Designing a nanobody against CbiX

The nanobody covers a patch of helices and loops on the bacterial cobalamin biosynthesis protein CbiX. The helices present a cluster of leucines and alanines along with charged side chains, and a loop at the end of the chain offers exposed backbone for hydrogen bonding.

Target sequence: MAKLLFLGVHGSADPTNAAMPFIMANGAKQAGHEAQIVLANEAVDLLTGPVAENLVPFGWPPFKEILAETLAAKIPIHV

Starting nanobody: QVQLVESGGGLAKPGGSLRLSCVATGTIYFIQPMGWYRQAPGKDRELVAEIDVKGTTNYADSVKGRFTISRDDAKNAVYLQMSDLKSEDTAVYYCNIEMLGIRGGLARLYDYWGQGTRVTVSS

The predicted pose of the binder on its target:
């Protein structure tokens, strides 16, 4: 078991990179690791309703579904 | 500040229908899940229906097949279509959402409740 920190710095202008810290944290948690997320720069806006609801990363589920998984898994999100 | 505005309650006859609406207004962060609870006189508050961002629903057994929950994320709204109403459906119905809040630099889900809307089913 590892303790992993994922840094998010991208916002809605770069949907796939914006979602990646959450995708990776979810995957780490599923693999039995501890995960935390830190949001900085443009990434702080990802938690607003309009952004979270409408962000669609290329090749991944909608961000709202990814974020819902992160929250259900109780992964800390520092802002 | 978030406010939940409920509407659609009132008096219905057995076999009738009502549609409850709940709209979240104010500063809106991500909401998950959205749902309806009810409390009849002398009973504990119970889940009636809830819906997640994927559209997955969960209903109390007592309302399955009669009630339908839906959400409209563009309006930050959740609805409960109640059909084939029975006297045992008489209760105060509460809208419930869990919405992200940021406190002390940590984002977490917090519960928000409407003030309640009364539904009375009687002859």
């Amino acid at each position: 078991m590892a303790k992993l920190l994922f840094l998010g710095v991208h916002g809605s202008a770069d949907p796939t990179n914006a979602a990646m810290p959450f995708i990776m944290a979810n995957g780490a948690k599923q693999a039995g690791h501890e995960a935390q997320i830190v949001l900085a720069n443009e990434a702080v806006d990802l938690l607003t309703g309009p952004v979270a609801e409408n962000l669609v990363p290329f090749g991944w589920p909608p961000f709202k579904e990814i974020l819902a998984e992160t929250l259900a898994a109780k992964i800390p999100i520092h802002v | 500040q978030v406010q939940l505005v409920e509407s659609g309650g009132g008096l219905a006859k057995p076999g009738g229908s009502l549609r409850l609406s709940c709209v979240a207004t104010g500063t809106i962060y991500f909401i998950q899940p959205m749902g309806w609870y009810r409390q009849a006189p002398g009973k504990d508050r119970e889940l009636v229906a809830e819906i997640d961002v994927k559209g997955t629903t969960n209903y109390a057994d007592s309302v399955k097949g009669r009630f339908t929950i839906s959400r409209d994320d563009a309006k930050n709204a959740v609805y409960l279509q109640m059909s084939d109403l029975k006297s045992e459906d008489t209760a105060v119905y509460y809208c419930n959402i869990e919405m992200l809040g940021i406190r002390g630099g940590l984002a977490r889900l917090y519960d928000y409740w409407g003030q309640g809307t009364r539904v009375t089913v009687s002859s």

Residues are numbered sequentially along each chain, without an antibody numbering scheme. At the start, the binder's CDR1 loop lies over the region around target Leu47, CDR2 meets target Lys64 and Glu65, and CDR3 reaches from the leucines to target Pro76 through Val79. All structures and effects on binding are computed, and none is measured. Every replacement is in the binder, and each mutant is built from and compared with the best design so far.

1. Problem: In CDR3, Gly105 forms a backbone hydrogen bond with target Val79, and Leu109 rests on target Leu71. What does G105Y/L109Y do? Solution: The mutant is predicted to bind far more weakly. It cannot be placed reliably on the target, so its contacts are unknown. One or both tyrosines may be too bulky for this stretch of the loop.

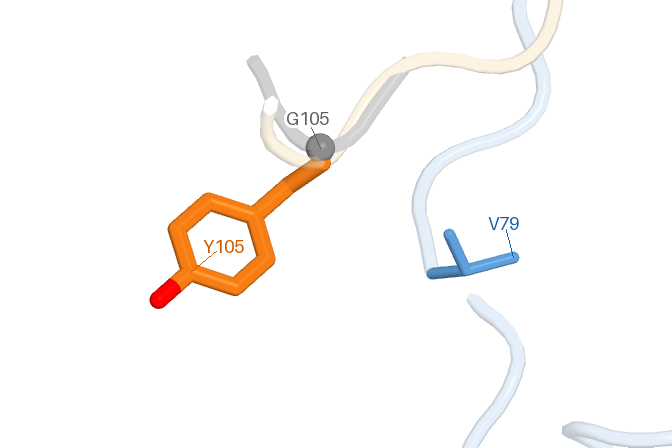
G105Y beside target Val79, with the old side chain in gray, the new one in orange and the target's residues in blue. Each close-up shows one of several predicted models, with close polar atoms joined by dashes; the text goes by what most predictions agree on, which may be fewer bonds.

2. Problem: Leu106 of CDR3 touches target Pro76, while binder Ala107 lies against target Ile77 and hydrogen-bonds to its backbone. How does L106I/A107G fare? Solution: It comes out behind in the prediction. Ile106 meets target His78 instead, and Gly107 keeps the hydrogen bond but loses the packing. CDR1 also loses contacts with target Leu47, Thr48 and Gly49. Removing alanine's methyl group may loosen the loop, though either replacement could be responsible.

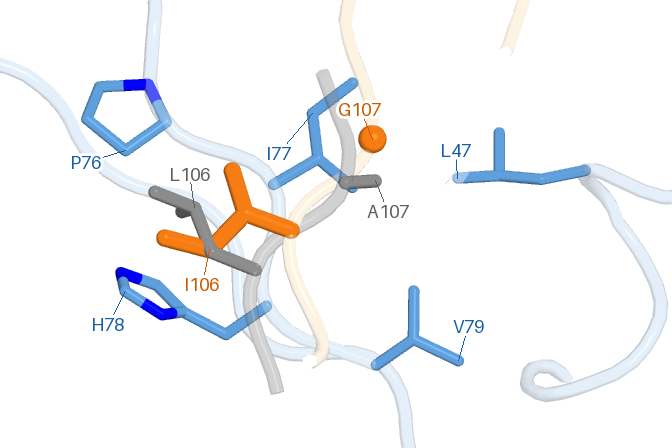
L106I/A107G with target Leu47 and Pro76 through Val79.

3. Problem: Ile28 of CDR1 shares a backbone hydrogen bond with target Gly49, and Ile102 of CDR3 contacts target Val79. What follows from I28F/I102L? Solution: The pair is predicted to be deleterious. Both new residues keep those interactions, but binder Tyr29 leaves target Thr48, and framework Asp73 stops packing against target Glu53. The altered shapes may shift how the nanobody sits.

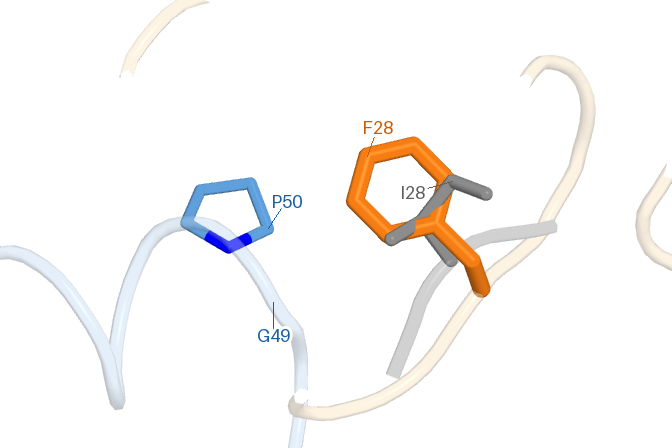
I28F near target Gly49 and Pro50.

4. Problem: Binder Ile28 bonds to target Gly49 through its backbone, whereas Arg108 of CDR3 has no lasting contact with the target. What is the effect of I28N/R108E? Solution: This mutant is predicted to bind more tightly, and both replacements are carried forward. Asn28 retains the bond, and Glu108 finds no steady partner. Binder Phe30 gains target Glu53 and loses Ala68, while binder Tyr29 loses target Thr48. A backbone bond needs no hydrophobic side chain, which may be why asparagine is accepted, but the contacts do not explain the gain.

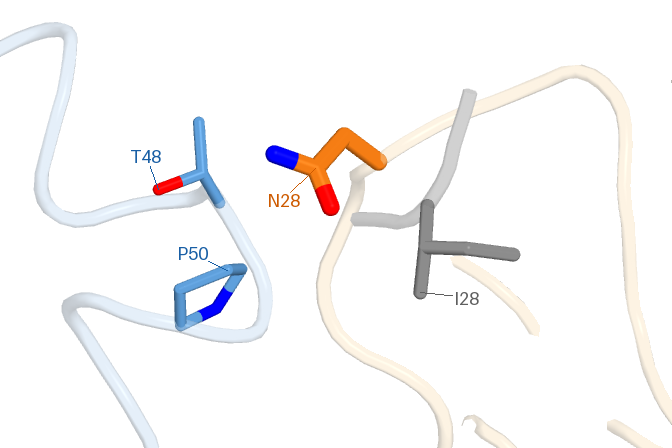
I28N near target Thr48 and Pro50.

5. Problem: Binder Leu106 lies on target Pro76, and binder Ala107 both touches and hydrogen-bonds to target Ile77. What happens with L106T/A107M? Solution: A much weaker binder is expected. Thr106 hydrogen-bonds to target His78, and Met107 keeps the backbone bond while reaching target Leu47, Ile77 and Val79. Binder Gln32 gains target Leu71, and binder Val53 loses target Lys64. The added contacts may not repay the loss of leucine's nonpolar surface, or methionine may crowd the loop.

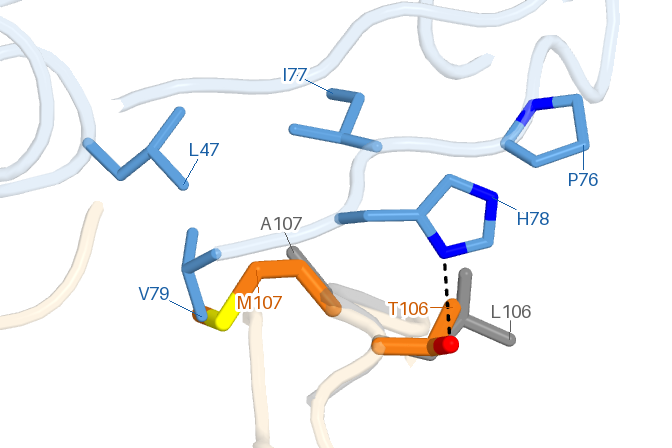
L106T/A107M with target Leu47 and Pro76 through Val79.

6. Problem: In CDR3, Ile102 covers target Val79 and Leu106 covers target Pro76. How does I102M/L106A compare? Solution: It falls far behind in the prediction. Met102 still meets target Val79, and binder Asn28 picks up target Thr48, but Ala106 only grazes target Ile77 and His78. Losing the hydrophobic contact with the proline is a plausible cause, although methionine's flexibility could also cost something.

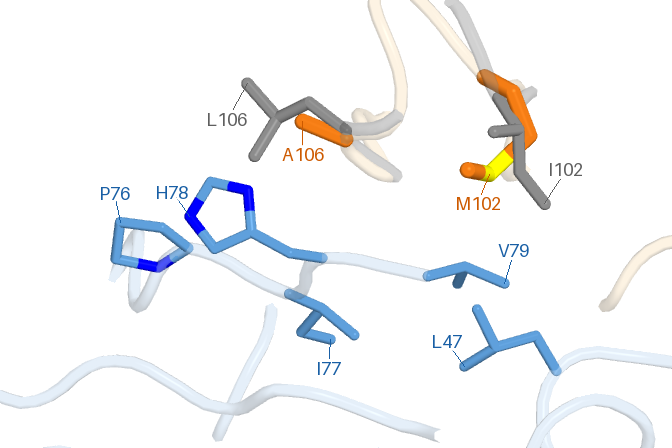
I102M/L106A with target Leu47 and Pro76 through Val79.

7. Problem: Gly55 of CDR2 makes no steady contact, and Leu100 of CDR3 sits against target Leu47 and Leu71. What does G55R/L100I bring? Solution: The pair is predicted to be beneficial and joins the best design so far. Ile100 touches the same leucines, Arg55 has no regular partner, and binder Tyr29 regains target Thr48. A branch nearer the backbone may steady position 100 against the leucines, but its share cannot be separated from the arginine's.

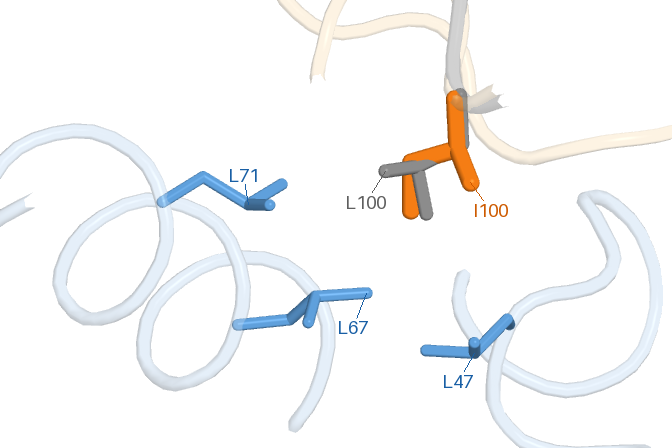
L100I beside target Leu47, Leu67 and Leu71.

8. Problem: Gln32 of CDR1 contacts target Ala68, and binder Ile100 contacts target Leu47 and Leu71. Where does Q32L/I100W lead? Solution: It is predicted to be strongly deleterious. No dependable binding arrangement emerges, leaving no contacts to interpret. Tryptophan may be too large for the space beside the target's leucines, though Leu32 could contribute.

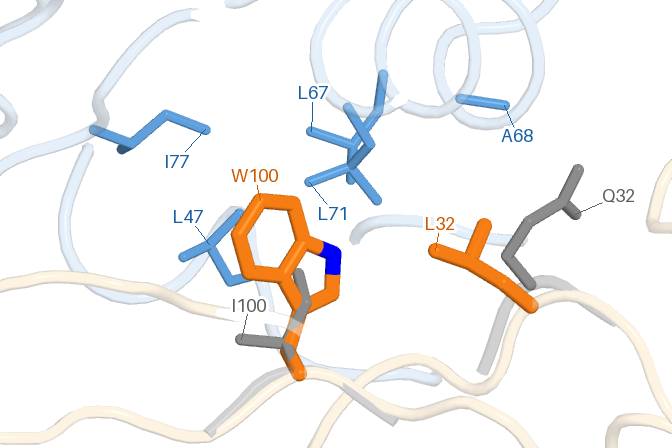
Q32L/I100W with target Leu47, Leu67, Ala68, Leu71 and Ile77.

9. Problem: Binder Asn28 bonds to the backbone of target Gly49 and touches Pro50 next to it, while Met99 of CDR3 has no stable target contact. What comes of N28I/M99G? Solution: Predicted binding is much weaker. Ile28 merely brushes target Thr48 and Gly49, and Gly99 makes no steady contact. Since isoleucine supported the backbone bond in the starting design, suspicion falls partly on Gly99, which may remove internal support for the binding loops.

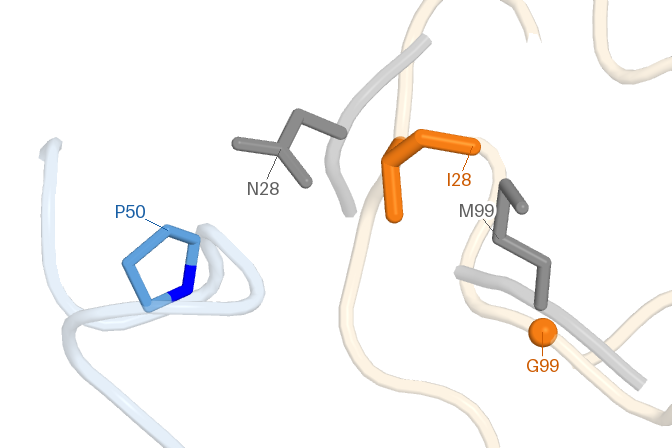
N28I/M99G with target Pro50.

10. Problem: In CDR2, Val53 leans on target Lys64 and Lys54 on target Glu65. How does the design respond to V53E/K54Y? Solution: The mutant comes out far behind in the prediction. Glu53 makes a hydrogen bond involving backbone with target Lys64, and Tyr54 lies against target Lys64 and Glu65. CDR1, however, loses contacts with target Thr48, Pro50 and Leu71. Adding a negative charge and removing a positive one near target Glu65 may displace the binder.

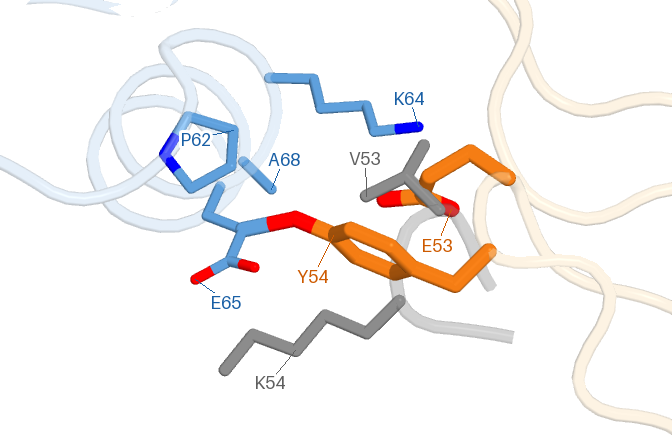
V53E/K54Y with target Pro62, Lys64, Glu65 and Ala68.

11. Problem: Binder Lys54 contacts target Glu65, and binder Leu106 contacts target Pro76. What is the result of K54E/L106V? Solution: The mutant is expected to be a weaker binder. Glu54 stays against target Glu65, bringing two negative charges together, and Val106 only skims target Ile77 and His78. Both charge repulsion and valine's shorter reach are likely costs.

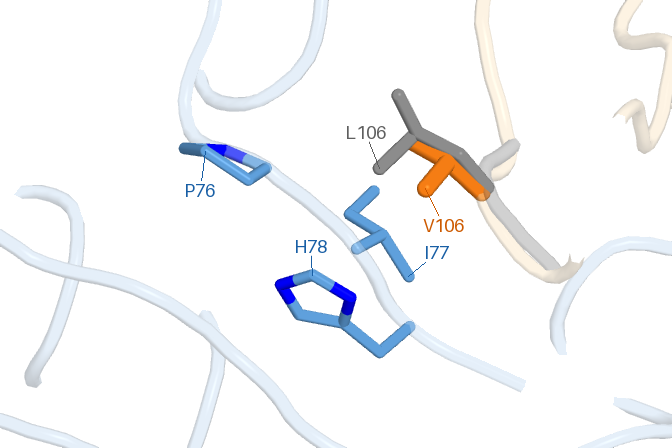
L106V beside target Pro76, Ile77 and His78.

12. Problem: Binder Asn28 engages target Gly49 and Pro50. Phe30 of CDR1 bonds to the backbone of target Leu47 and nestles among target Ala52, Glu53, Lys64, Leu67 and Leu71. What does N28W/F30V do? Solution: It is predicted to bind far more weakly. Val30 holds no steady contact, and Trp28 lies on target Leu47 and Thr48 without the former backbone bond. Framework Asp73 gains a salt bridge to target Lys64. This suggests a binder that has shifted after losing its aromatic anchor, or to accommodate the tryptophan.

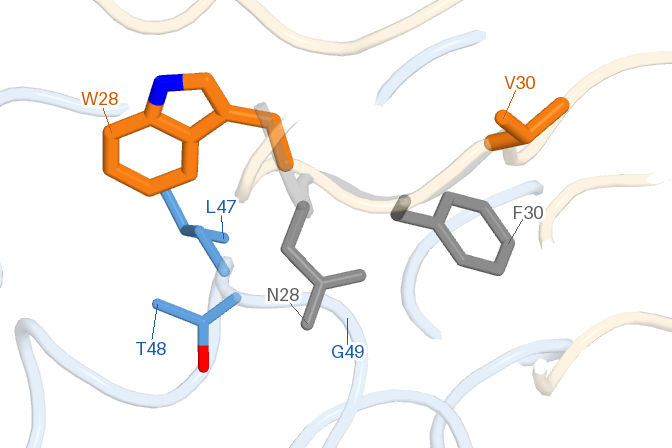
N28W/F30V near target Leu47, Thr48 and Gly49, with the old binder laid onto the new pose.

13. Problem: In CDR1, Gln32 touches target Ala68, and Pro33 has no consistent target contact. How does Q32N/P33L turn out? Solution: It comes out ahead in the prediction, and both replacements are kept. Asn32 hardly reaches target Ala68, Leu33 has no steady partner, and binder Val53 gains target Glu65. These contacts explain little, though replacing proline might let the backbone settle differently.

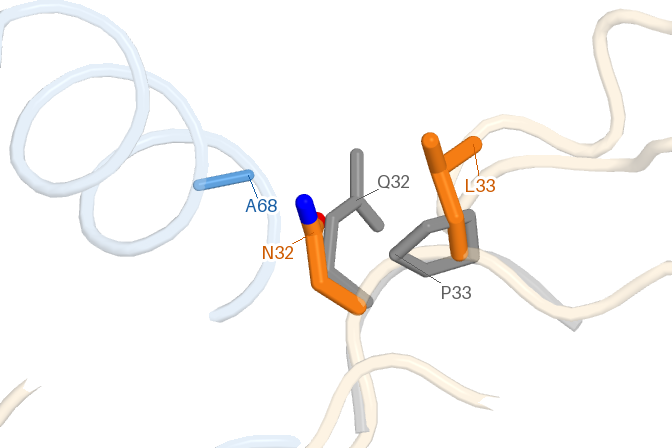
Q32N/P33L with target Ala68.

14. Problem: Tyr29 of CDR1 rests on target Leu47, and binder Leu106 now spans target Pro76 and His78. What changes with Y29N/L106I? Solution: The pair is predicted to be neutral and is not adopted. Asn29 makes only glancing contact with target Leu47 through Gly49, while Ile106 lies against target His78. Unless the effects cancel, the tyrosine ring is dispensable and isoleucine is acceptable at 106, which points toward A107G as the liability in mutant 2.

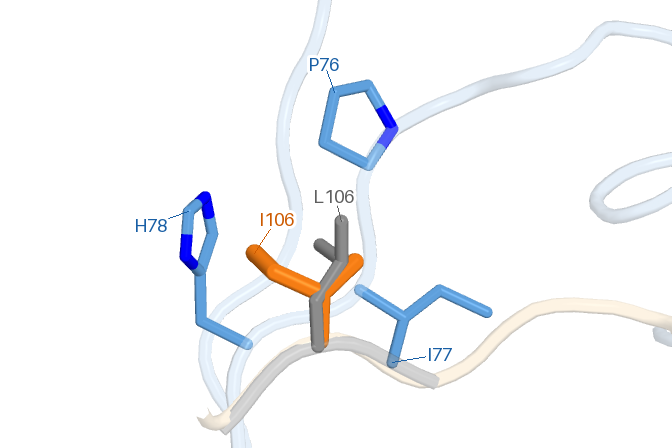
L106I beside target Pro76, Ile77 and His78.

15. Problem: Binder Gly105 hydrogen-bonds to the backbone of target Val79, and binder Leu109 touches target Leu71. How does G105N/L109G perform? Solution: It comes out about level in the prediction, so the best design so far stands. Asn105 preserves the bond, and Gly109 scarcely meets target Leu71. Binder Asn32 and Ile100 gain contacts with target Ala68 and Leu67, respectively, perhaps compensating. Neither original residue seems essential, suggesting that bulk was the difficulty in mutant 1.

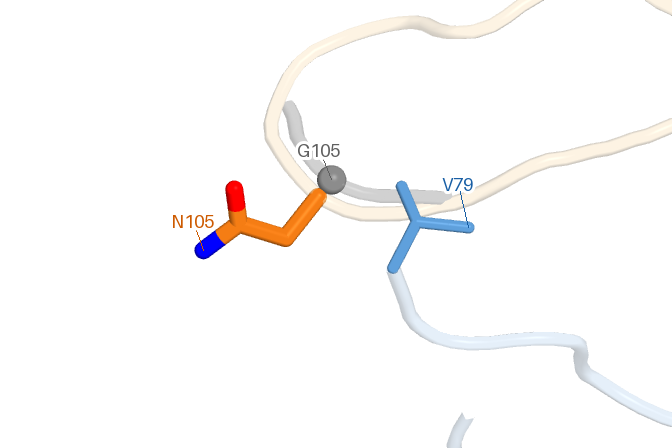
G105N beside target Val79.

16. Problem: Binder Phe30 bonds to target Leu47 and fits among target Ala52, Lys64, Leu67 and Leu71, while binder Arg55 now lies near the like charge of target Lys64. What follows from F30I/R55K? Solution: The pair is predicted to be highly deleterious. Ile30 keeps the backbone bond and most neighbors but misses target Leu71. Lys55 has no steady contact, and binder Val53 loses target Glu65. As R55K preserves charge, the likelier cause is that isoleucine cannot fill the ring's space.

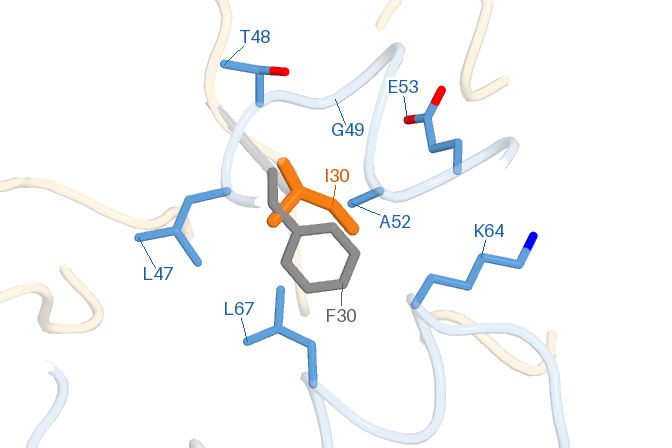
F30I among target residues including Leu47, Ala52, Lys64 and Leu67.

17. Problem: Binder Ile100 meets target Leu47 and Leu71, and binder Leu106 meets target Pro76 and His78. What is the effect of I100F/L106W? Solution: The mutant is expected to be a far weaker binder. Both rings keep the old contacts, with Phe100 adding target Leu67 and Ile77 and Trp106 adding target Ile77. Binder Val53 loses target Glu65. The larger side chains may touch more of the target while straining the overall fit.

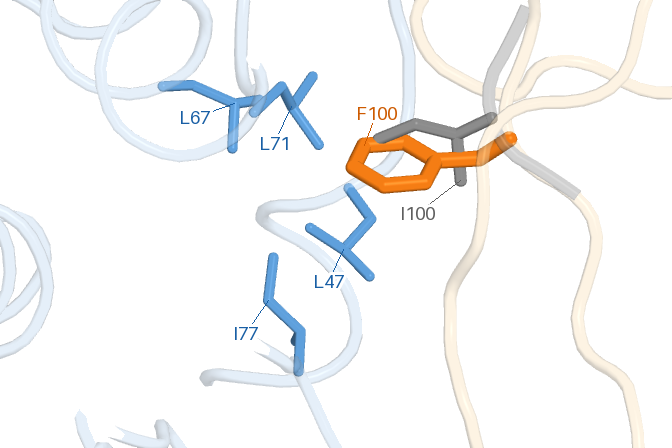
I100F with target Leu47, Leu67, Leu71 and Ile77.

18. Problem: Binder Tyr29 touches target Leu47, and binder Phe30 bonds to that residue's backbone while contacting target Ala52, Lys64, Leu67 and Leu71. How does Y29I/F30I fare? Solution: It is predicted to bind much more weakly, and its position on the target is too uncertain to assign contacts. Position 29 accepted asparagine earlier, so losing the Phe30 ring is the more probable cause.

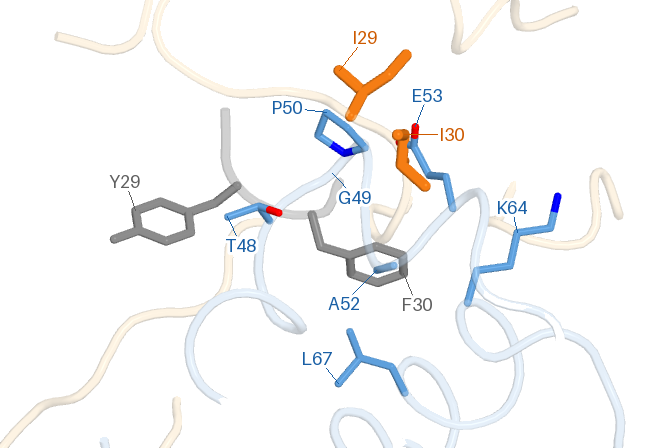
Y29I/F30I laid onto the earlier design's pose, near target residues including Thr48, Ala52, Lys64 and Leu67.

The best design overall is mutant 13, which carries I28N/Q32N/P33L/G55R/L100I/R108E. It is predicted to bind far more tightly than the starting nanobody, and its interface is modelled with confidence.

Final sequence: QVQLVESGGGLAKPGGSLRLSCVATGTNYFINLMGWYRQAPGKDRELVAEIDVKRTTNYADSVKGRFTISRDDAKNAVYLQMSDLKSEDTAVYYCNIEMIGIRGGLAELYDYWGQGTRVTVSS

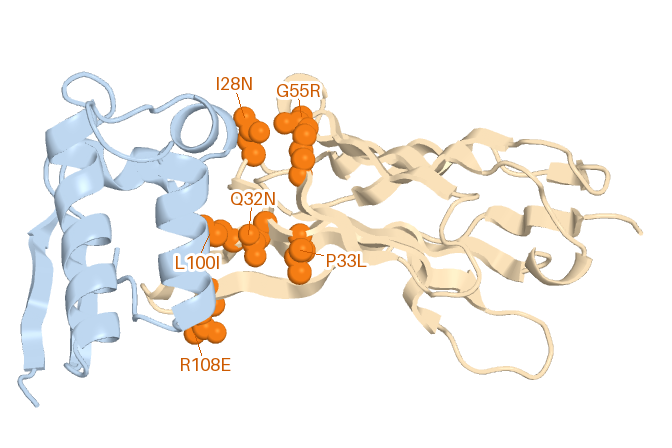
The whole final complex, with the target in pale blue, the binder in pale orange and the side chains that differ from the start as orange spheres.

Against this target, the predictions favor phenylalanine at binder position 30, set among target Ala52, Lys64, Leu67 and Leu71. They also favor medium-sized aliphatic side chains in CDR3: isoleucine at 100 against target Leu47 and Leu71, isoleucine at 102 against target Val79, and leucine or isoleucine at 106 along the target's terminal loop. Binder positions 28, 105 and 107 supply backbone hydrogen bonds to target Gly49, Val79 and Ile77, respectively, and are well served by asparagine at 28, glycine or asparagine at 105, and alanine at 107. In CDR2, Val53 and Lys54 suit the charged edge formed by target Lys64 and Glu65. Each predicted gain also includes a replacement with no steady target contact when introduced, so such positions deserve attention, although their individual effects are unresolved.

The predictions disfavor mutants that remove the binder's Phe30 ring, put large aromatics on the contact face of CDR3, shorten residue 106, place glycine at 99 or 107, or bring glutamate to 53 or 54. Because the replacements come in pairs, these are inferred patterns, and together they favor a close fit with intact backbone bonds over simply touching more of the target.